The target is a BON domain-containing protein from Sinorhizobium, and the sequence here may cover just one domain of it. The site of interest is a helix and the edge of a neighbouring beta strand, together with the loop that joins them.

Target sequence: MSDTSNIFHVFPKKTKKRSEEPDIETAVTQALSSTGALDASYVFVTADGAEVTLAGWVHTRREIATAIDIACSVSGVRAVRNELSLD

The binder is a nanobody, which starts out as: DVQLVESGGGLVQPGGSLRLSCAASGDISSFNMVGWYRQAPGKQRELVATIKRPDKISYADSVKGRFTISRDNAKNTVYLQMNSLRPEDTAVYYCNAQYMTESDIIVLYWGQGTLVTVSS

All the structures and binding outcomes that follow are computed, not measured. Residues are numbered sequentially along each chain, without an antibody numbering scheme.

The starting nanobody lays its CDR3 loop alongside the target's strand. Binder D104, I106 and L108 pair backbone to backbone with target N82, V80 and R78, respectively. Binder I105 rests on target R81, I106 on target I68, and L108 on target C72, R78 and A79. From the nanobody's framework, Y37 reaches target S73.

True or false: with D104M, the nanobody is predicted to bind less well? True. The binder's aspartate makes a backbone hydrogen bond with target N82, while methionine only grazes target V80 and N82. Both offer the same backbone atoms, so the longer, nonpolar side chain probably alters how this part of CDR3 sits. The change is dropped.

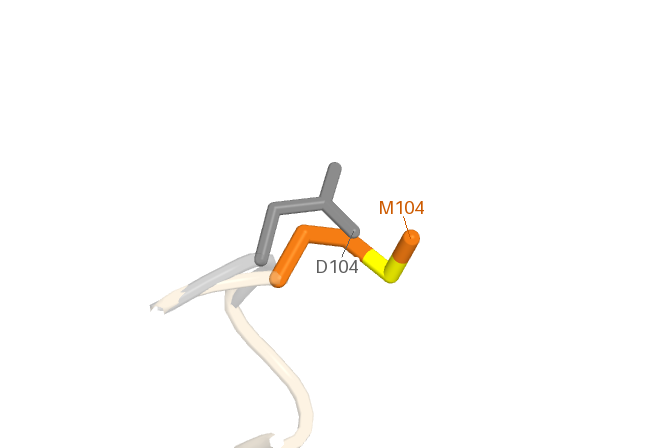
D104M, with the old side chain in gray overlaid on the new one in orange; target residues, blue in the close-ups, are too far away to appear here. Throughout, dashed lines are the polar contacts of just the one model drawn; the description keeps to bonds found in a majority of the models.

Is D104N/I105V/I106Y predicted to enhance affinity, reduce it, or be neutral? Neutral. Each new residue takes over its predecessor's job: N104 pairs with target N82, V105 lies against target R81, and Y106 meets target I68 while pairing with V80. Binder K52 also gains a salt bridge to target D69, but with no net benefit, the starting design stays.

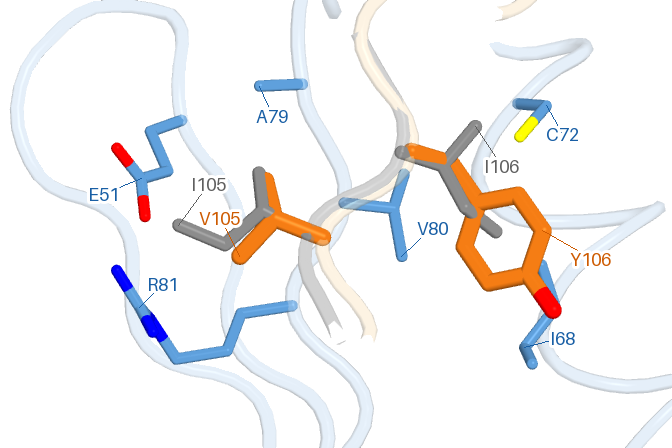
I106Y and I105V beside target residues including I68, V80 and R81.

If K52D/D104N were made, would predicted binding suffer? No, it holds steady. Binder position 52, in CDR2, has no lasting target contact as either lysine or aspartate in this comparison, which may be why reversing its charge is tolerated. N104 preserves the backbone bond to target N82. Neither change is carried forward.

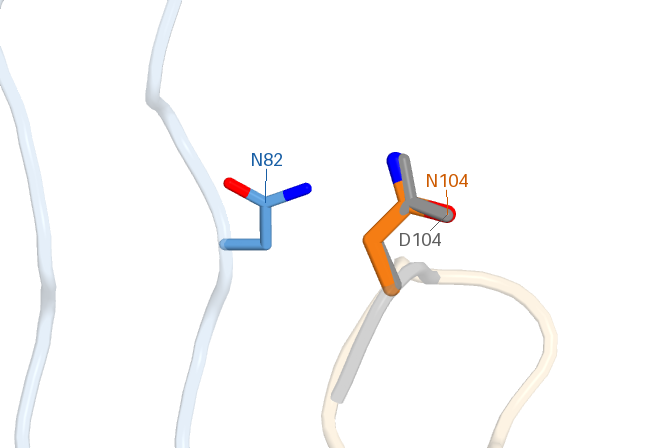
D104N next to target N82.

Is D104Y/I105R/L108A a gain, a loss, or neutral for predicted binding? A large loss, and the mutant cannot be placed reliably on the target. Alanine removes most of the side chain that covered target C72, R78 and A79, arginine brings a positive charge toward target R81, and tyrosine adds bulk by target N82. Any of these could contribute.

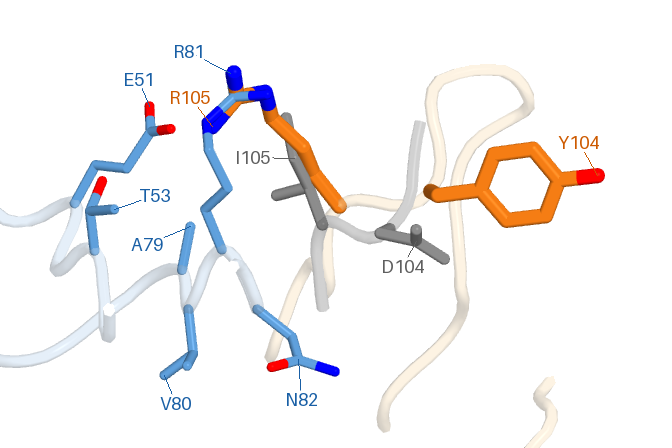
D104Y and I105R overlaid on the earlier pose, near target residues including E51, R81 and N82.

Is V107D/L108I predicted to be a stronger or weaker binder than the starting design? Weaker, and its position on the target is uncertain. In CDR3, the original V107 only brushes target R78 and A79, whereas L108 is closely engaged. Isoleucine branches nearer the backbone and may fit poorly against target C72, and aspartate is a poor strand former, but the two effects cannot be separated.

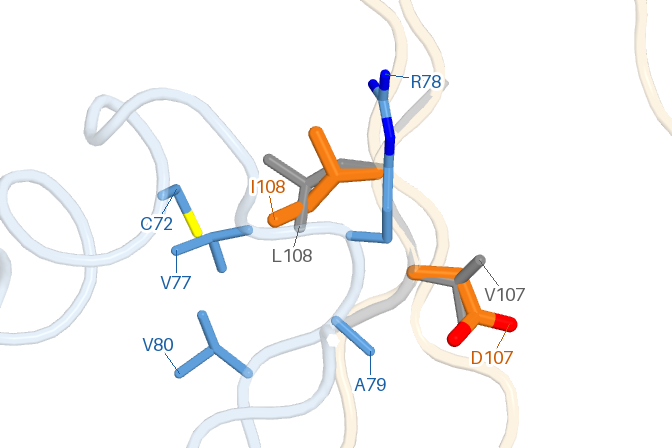
L108I and V107D with target C72, V77, R78, A79 and V80.

True or false: D104N/I105V/V107E weakens predicted binding? False; it improves, and this becomes the best design so far. N104 keeps the backbone pairing with target N82 and adds a side-chain hydrogen bond to that residue's backbone. V105 still rests on target R81. E107, like the valine before it, only skims target R78 and A79, though its negative charge may suit this arginine-rich stretch. The credit belongs to the set.

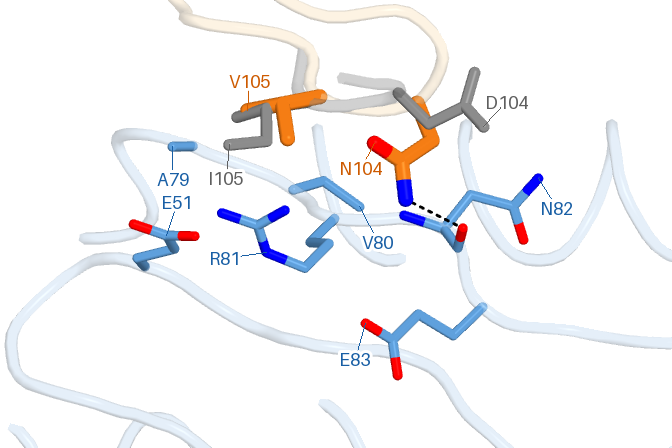
D104N and I105V alongside target residues including R81, N82 and E83.

Does adding I106Y raise predicted affinity, lower it, or leave it alone? It lowers it. In the best design so far, I106 pairs with the backbone of target V80 but no longer sits firmly against I68. Tyrosine keeps the pairing and reaches I68, so the contacts do not explain the decline. Isoleucine stays.

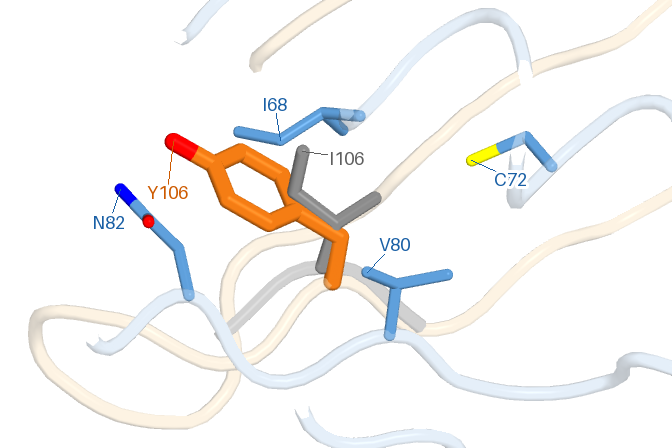
I106Y among target I68, C72, V80 and N82.

Would modelled binding suffer with I106K instead? Yes, badly. Where isoleucine held the backbone bond to target V80, the lysine mutant has no convincing bound arrangement. A plausible reason is that a charged group is costly to bury near the nonpolar side chains of target I68 and V80.

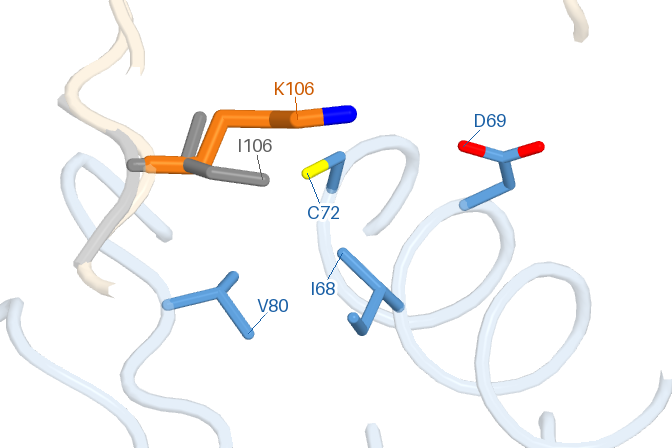
I106K with target I68, D69, C72 and V80.

Gain, loss or neutral: what is the prediction for Q98W/E102Y/E107M? A heavy loss, with no dependable placement on the target. These CDR3 changes remove the charge that lets E102 form a salt bridge with target R81, along with the negative charge near target R78. They also put a bulky ring where Q98 lightly touched target C72. Lost attraction and crowding are both possible causes.

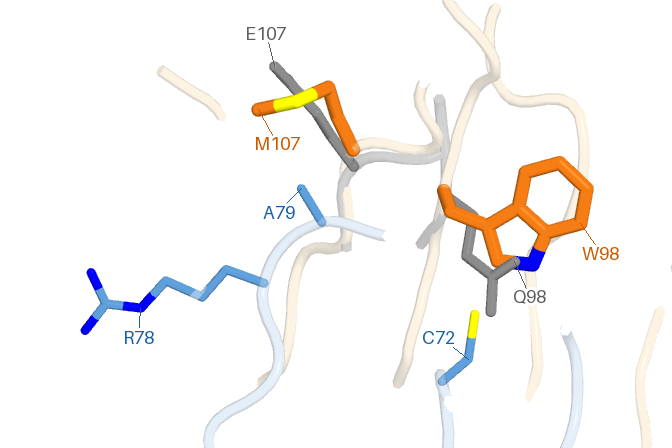
E107M and Q98W near target C72, R78 and A79.

Is the I106N mutant expected to bind more strongly or more weakly than the best design so far? More weakly. Asparagine keeps the backbone bond that isoleucine made with target V80, and binder Q98 even settles against target C72. No lost contact accounts for the result, although a small polar side chain may be a poor match for the nonpolar surface around target I68. The change is left behind.

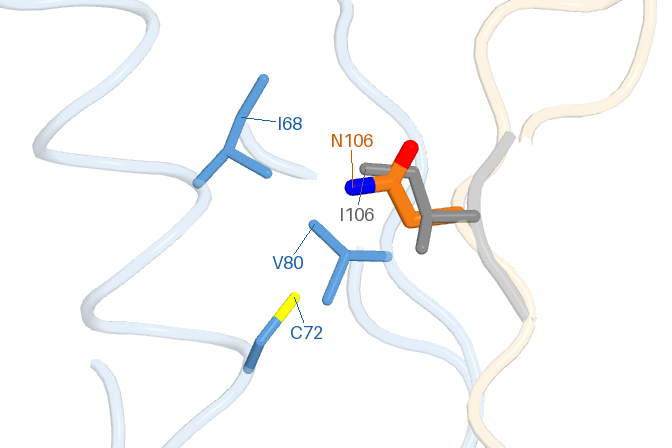
I106N beside target I68, C72 and V80.

True or false: with M33T/Y99K, the nanobody is predicted to bind less well? False; it binds better in the model, and both changes join the best design so far. Neither position 33 in CDR1 nor position 99 in CDR3 contacts the target consistently, before or after. Binder L108, however, now also nestles against target V77. The effect appears indirect, perhaps through the way the nanobody supports its CDR3 loop.

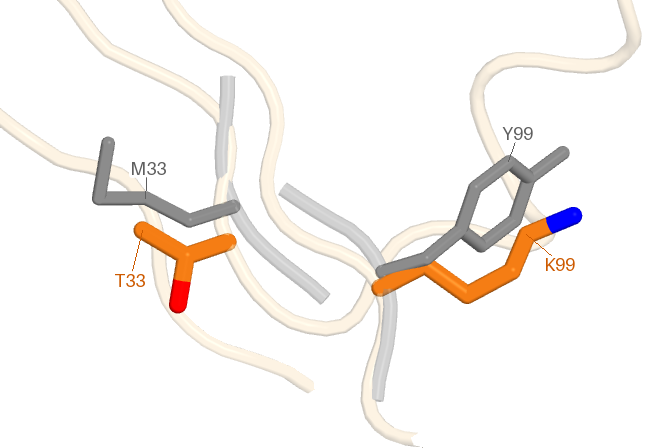
M33T and Y99K, with no target residue near enough to be drawn.

Is Q98M computed to be affinity-enhancing, affinity-reducing or neutral? Affinity-reducing. Methionine presses against target C72, which glutamine only grazed, but binder L108 loses its new contact with target V77. Closer packing at one position seems to come at a neighbour's expense, and glutamine is kept.

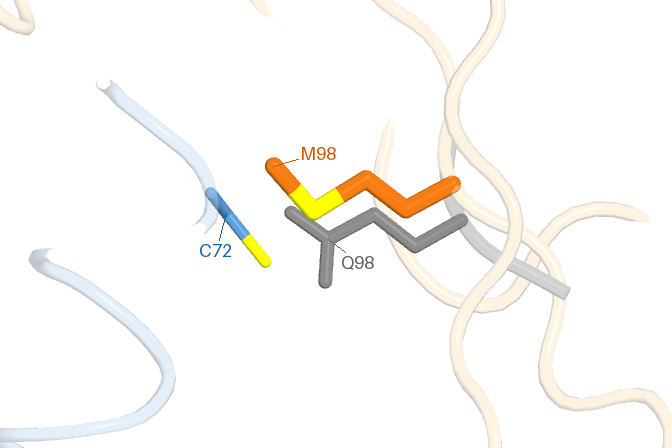
Q98M next to target C72.

If the change were Q98L, would predicted binding suffer? Yes, severely. Leucine gives up even glutamine's light touch on target C72, and binder L108 again comes away from target V77. Two nonpolar replacements have now done worse, whether or not they reach C72. That suggests glutamine's shape or its polar tip helps keep this corner of the interface in order.

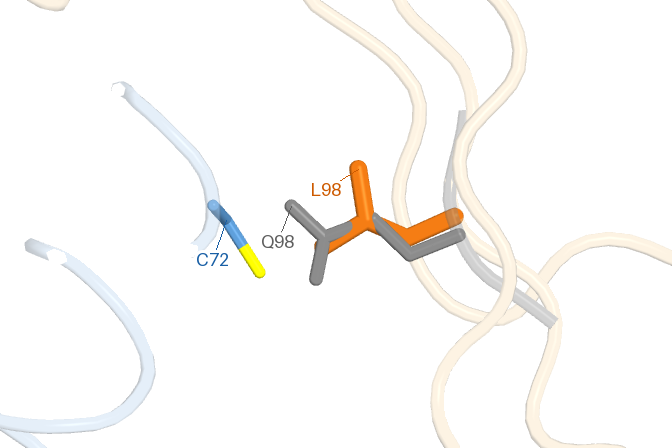
Q98L shown with target C72.

Does Q98I/E102D/I106M count as a gain, a loss or neutral for modelled binding? A large loss. M106 keeps the backbone bond to target V80 and adds side-chain contact with target I68 and V80, while I98, like glutamine, only brushes target C72. But aspartate at 102, one carbon shorter than glutamate, fails to make the salt bridge to target R81, and binder L108 once more loses target V77. The changes at 98 and 102 look the likelier causes, though this mutant cannot tell the three apart.

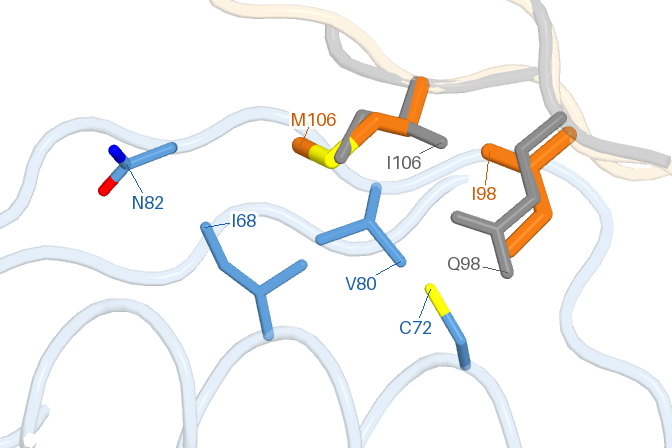
I106M and Q98I with target I68, C72, V80 and N82.

Is E102P predicted to make a stronger or weaker binder? Weaker. Proline has no lasting hold on the target, so the salt bridge to R81 goes. So do the backbone pairing of binder N104 with target N82 and the contact of binder L108 with target A79. New contacts appear, with binder L47 on target D69, binder V105 on target E51 and a hydrogen bond from the backbone of binder S103 to target R81, but they apparently do not compensate. Proline restricts the backbone, so it probably reshapes the loop as well as removing a charge. E102 stays.

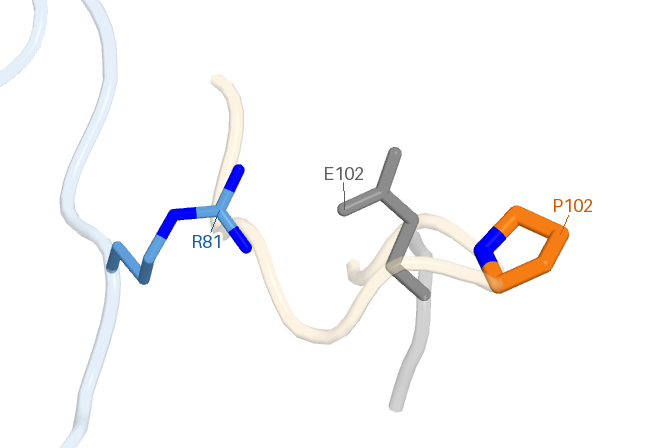
E102P near target R81.

True or false: S29R/K56S/N104D is expected to bind less well than the best design so far? True. Positions 29 in CDR1 and 56 in CDR2 make no consistent target contact with either the old or the new residues. Returning to aspartate at 104 preserves the backbone pairing with target N82 but loses the extra hydrogen bond. Asparagine's amide can donate a hydrogen bond where aspartate's carboxylate cannot, which offers a likely explanation, although the other two changes could act indirectly.

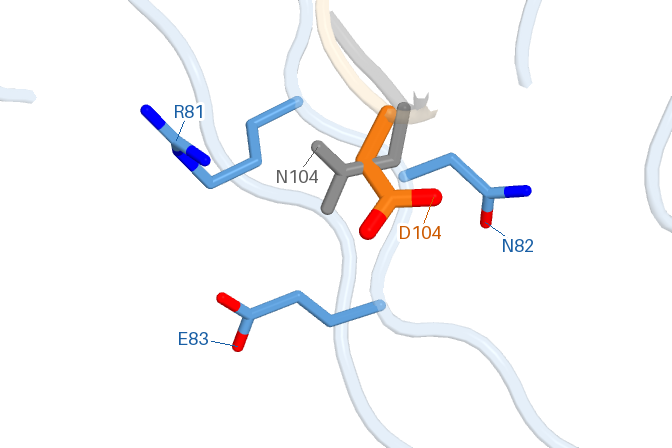
N104D alongside target R81, N82 and E83.

With M33T/Y99K now in place, is I106Y predicted to enhance affinity, reduce it, or be neutral? It enhances it greatly, and this mutant becomes the best design so far. Tyrosine keeps the backbone bond to target V80 and lies against target I68, which isoleucine was not doing. More of the nanobody also meets the target's helix: binder Y37 hydrogen bonds to the backbone of target D69, binder L47 rests on that same residue, and binder K52 rests on target A65. Binder L108 gives up its contact with target A79.

This same change lowered predicted affinity earlier, in a design that differed only at positions 33 and 99. One reading is that T33, K99 or both let CDR3 accommodate the large ring while the body of the nanobody settles onto the helix. The value of a side chain can depend on residues that make no steady contact with the target.

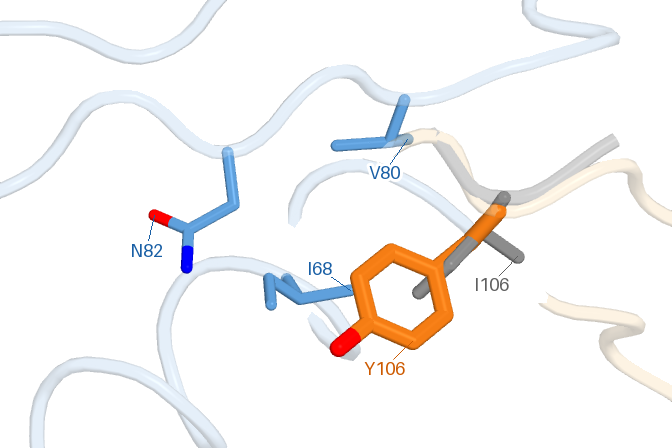
I106Y with target I68, V80 and N82.

Would T50A/Y106L/L108F hurt computed binding? Yes, a great deal. Leucine at 106 keeps the backbone pairing but loses target I68, and alanine at 50, in CDR2, loses threonine's faint contact with target D69. F108 still pairs with target R78 and covers C72, while trading target V77 for A79 and V80. The nanobody shifts on the target, so binder Y37 lets go of target D69 and S73, and binder L47 leaves D69 too. Moving the bulk from 106 to 108 may tip the framework away from the helix, though no single change can be blamed.

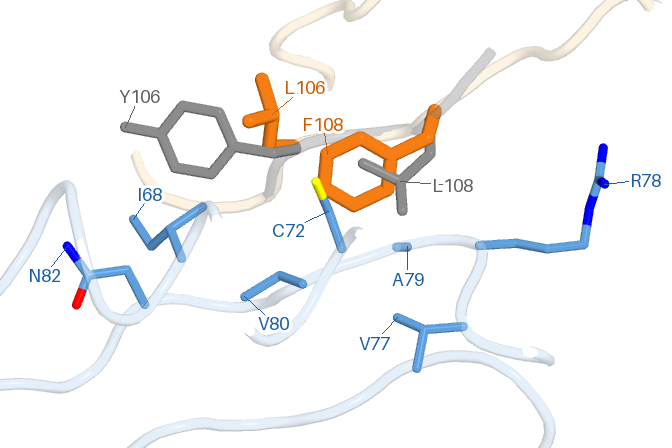
L108F and Y106L among target residues including I68, C72, V77, R78 and V80.

Is the V105L mutant predicted to be a stronger or weaker binder than the best design so far? Neither; it is about on par. Leucine lies against target R81 as valine does and also reaches target E51, with no evident benefit. This position seems to accept more than one medium-sized aliphatic side chain, and valine is kept.

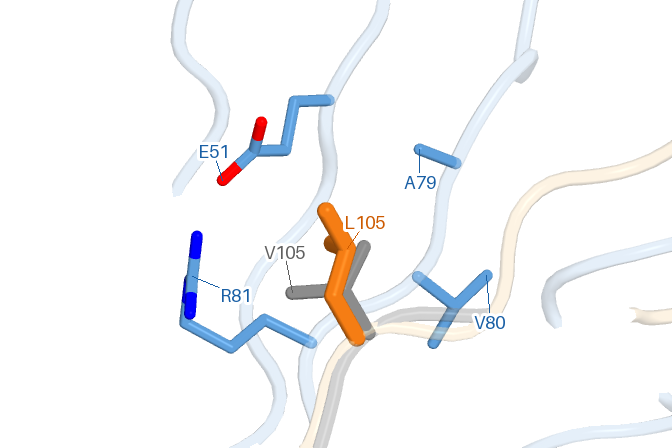
V105L beside target E51, A79, V80 and R81.

The best design overall carries M33T/Y99K/D104N/I105V/I106Y/V107E. It is predicted to bind far better than the starting nanobody, and its interface is modelled with confidence.

Final sequence: DVQLVESGGGLVQPGGSLRLSCAASGDISSFNTVGWYRQAPGKQRELVATIKRPDKISYADSVKGRFTISRDNAKNTVYLQMNSLRPEDTAVYYCNAQKMTESNVYELYWGQGTLVTVSS

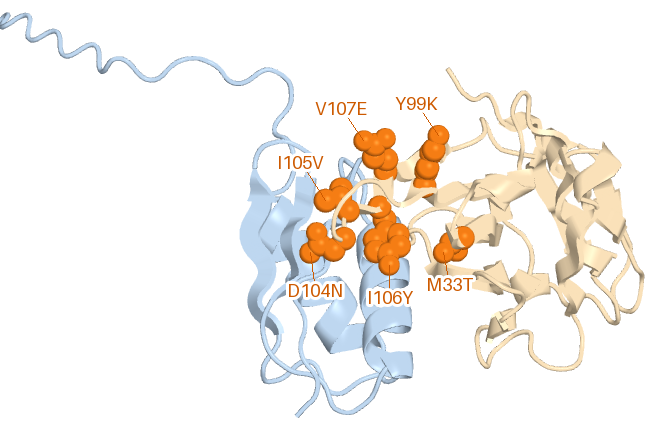
The whole final complex, with the target in pale blue, the binder in pale orange, and the side chains that differ from the start as orange spheres.

For this target, the predictions favor a CDR3 that runs along the exposed strand edge, with binder positions 104, 106 and 108 pairing with the backbones of target N82, V80 and R78. Asparagine suits 104, where it adds a hydrogen bond of its own, and a modest aliphatic residue at 105 is enough to lie against target R81. Leucine at 108 fits over target C72, V77 and R78, and every mutant that replaced it did worse, though always alongside other changes. Tyrosine at 106 covers target I68, but it improves predicted binding only in the design carrying T33 and K99.

Around that strand, the predictions favor keeping glutamine at 98, which in the final model hydrogen bonds to target D69 and rests on target C72. They also favor glutamate at 102, although its salt bridge to target R81 belongs to the earlier designs and is not among the final contacts. Glutamate at 107 is retained without having been tested alone. The helix is held by binder Y37, R45, L47 and K52, with R45 bonding to the backbone of target S73 and K52 forming a salt bridge with target D69. Binder K56 sits close to target R62, a pair of like charges that may be a remaining weakness.

What the predictions argue against is lysine or asparagine at 106, nonpolar replacements at 98, methionine at 104, proline at 102, and combinations that add local packing while pulling the framework off the helix.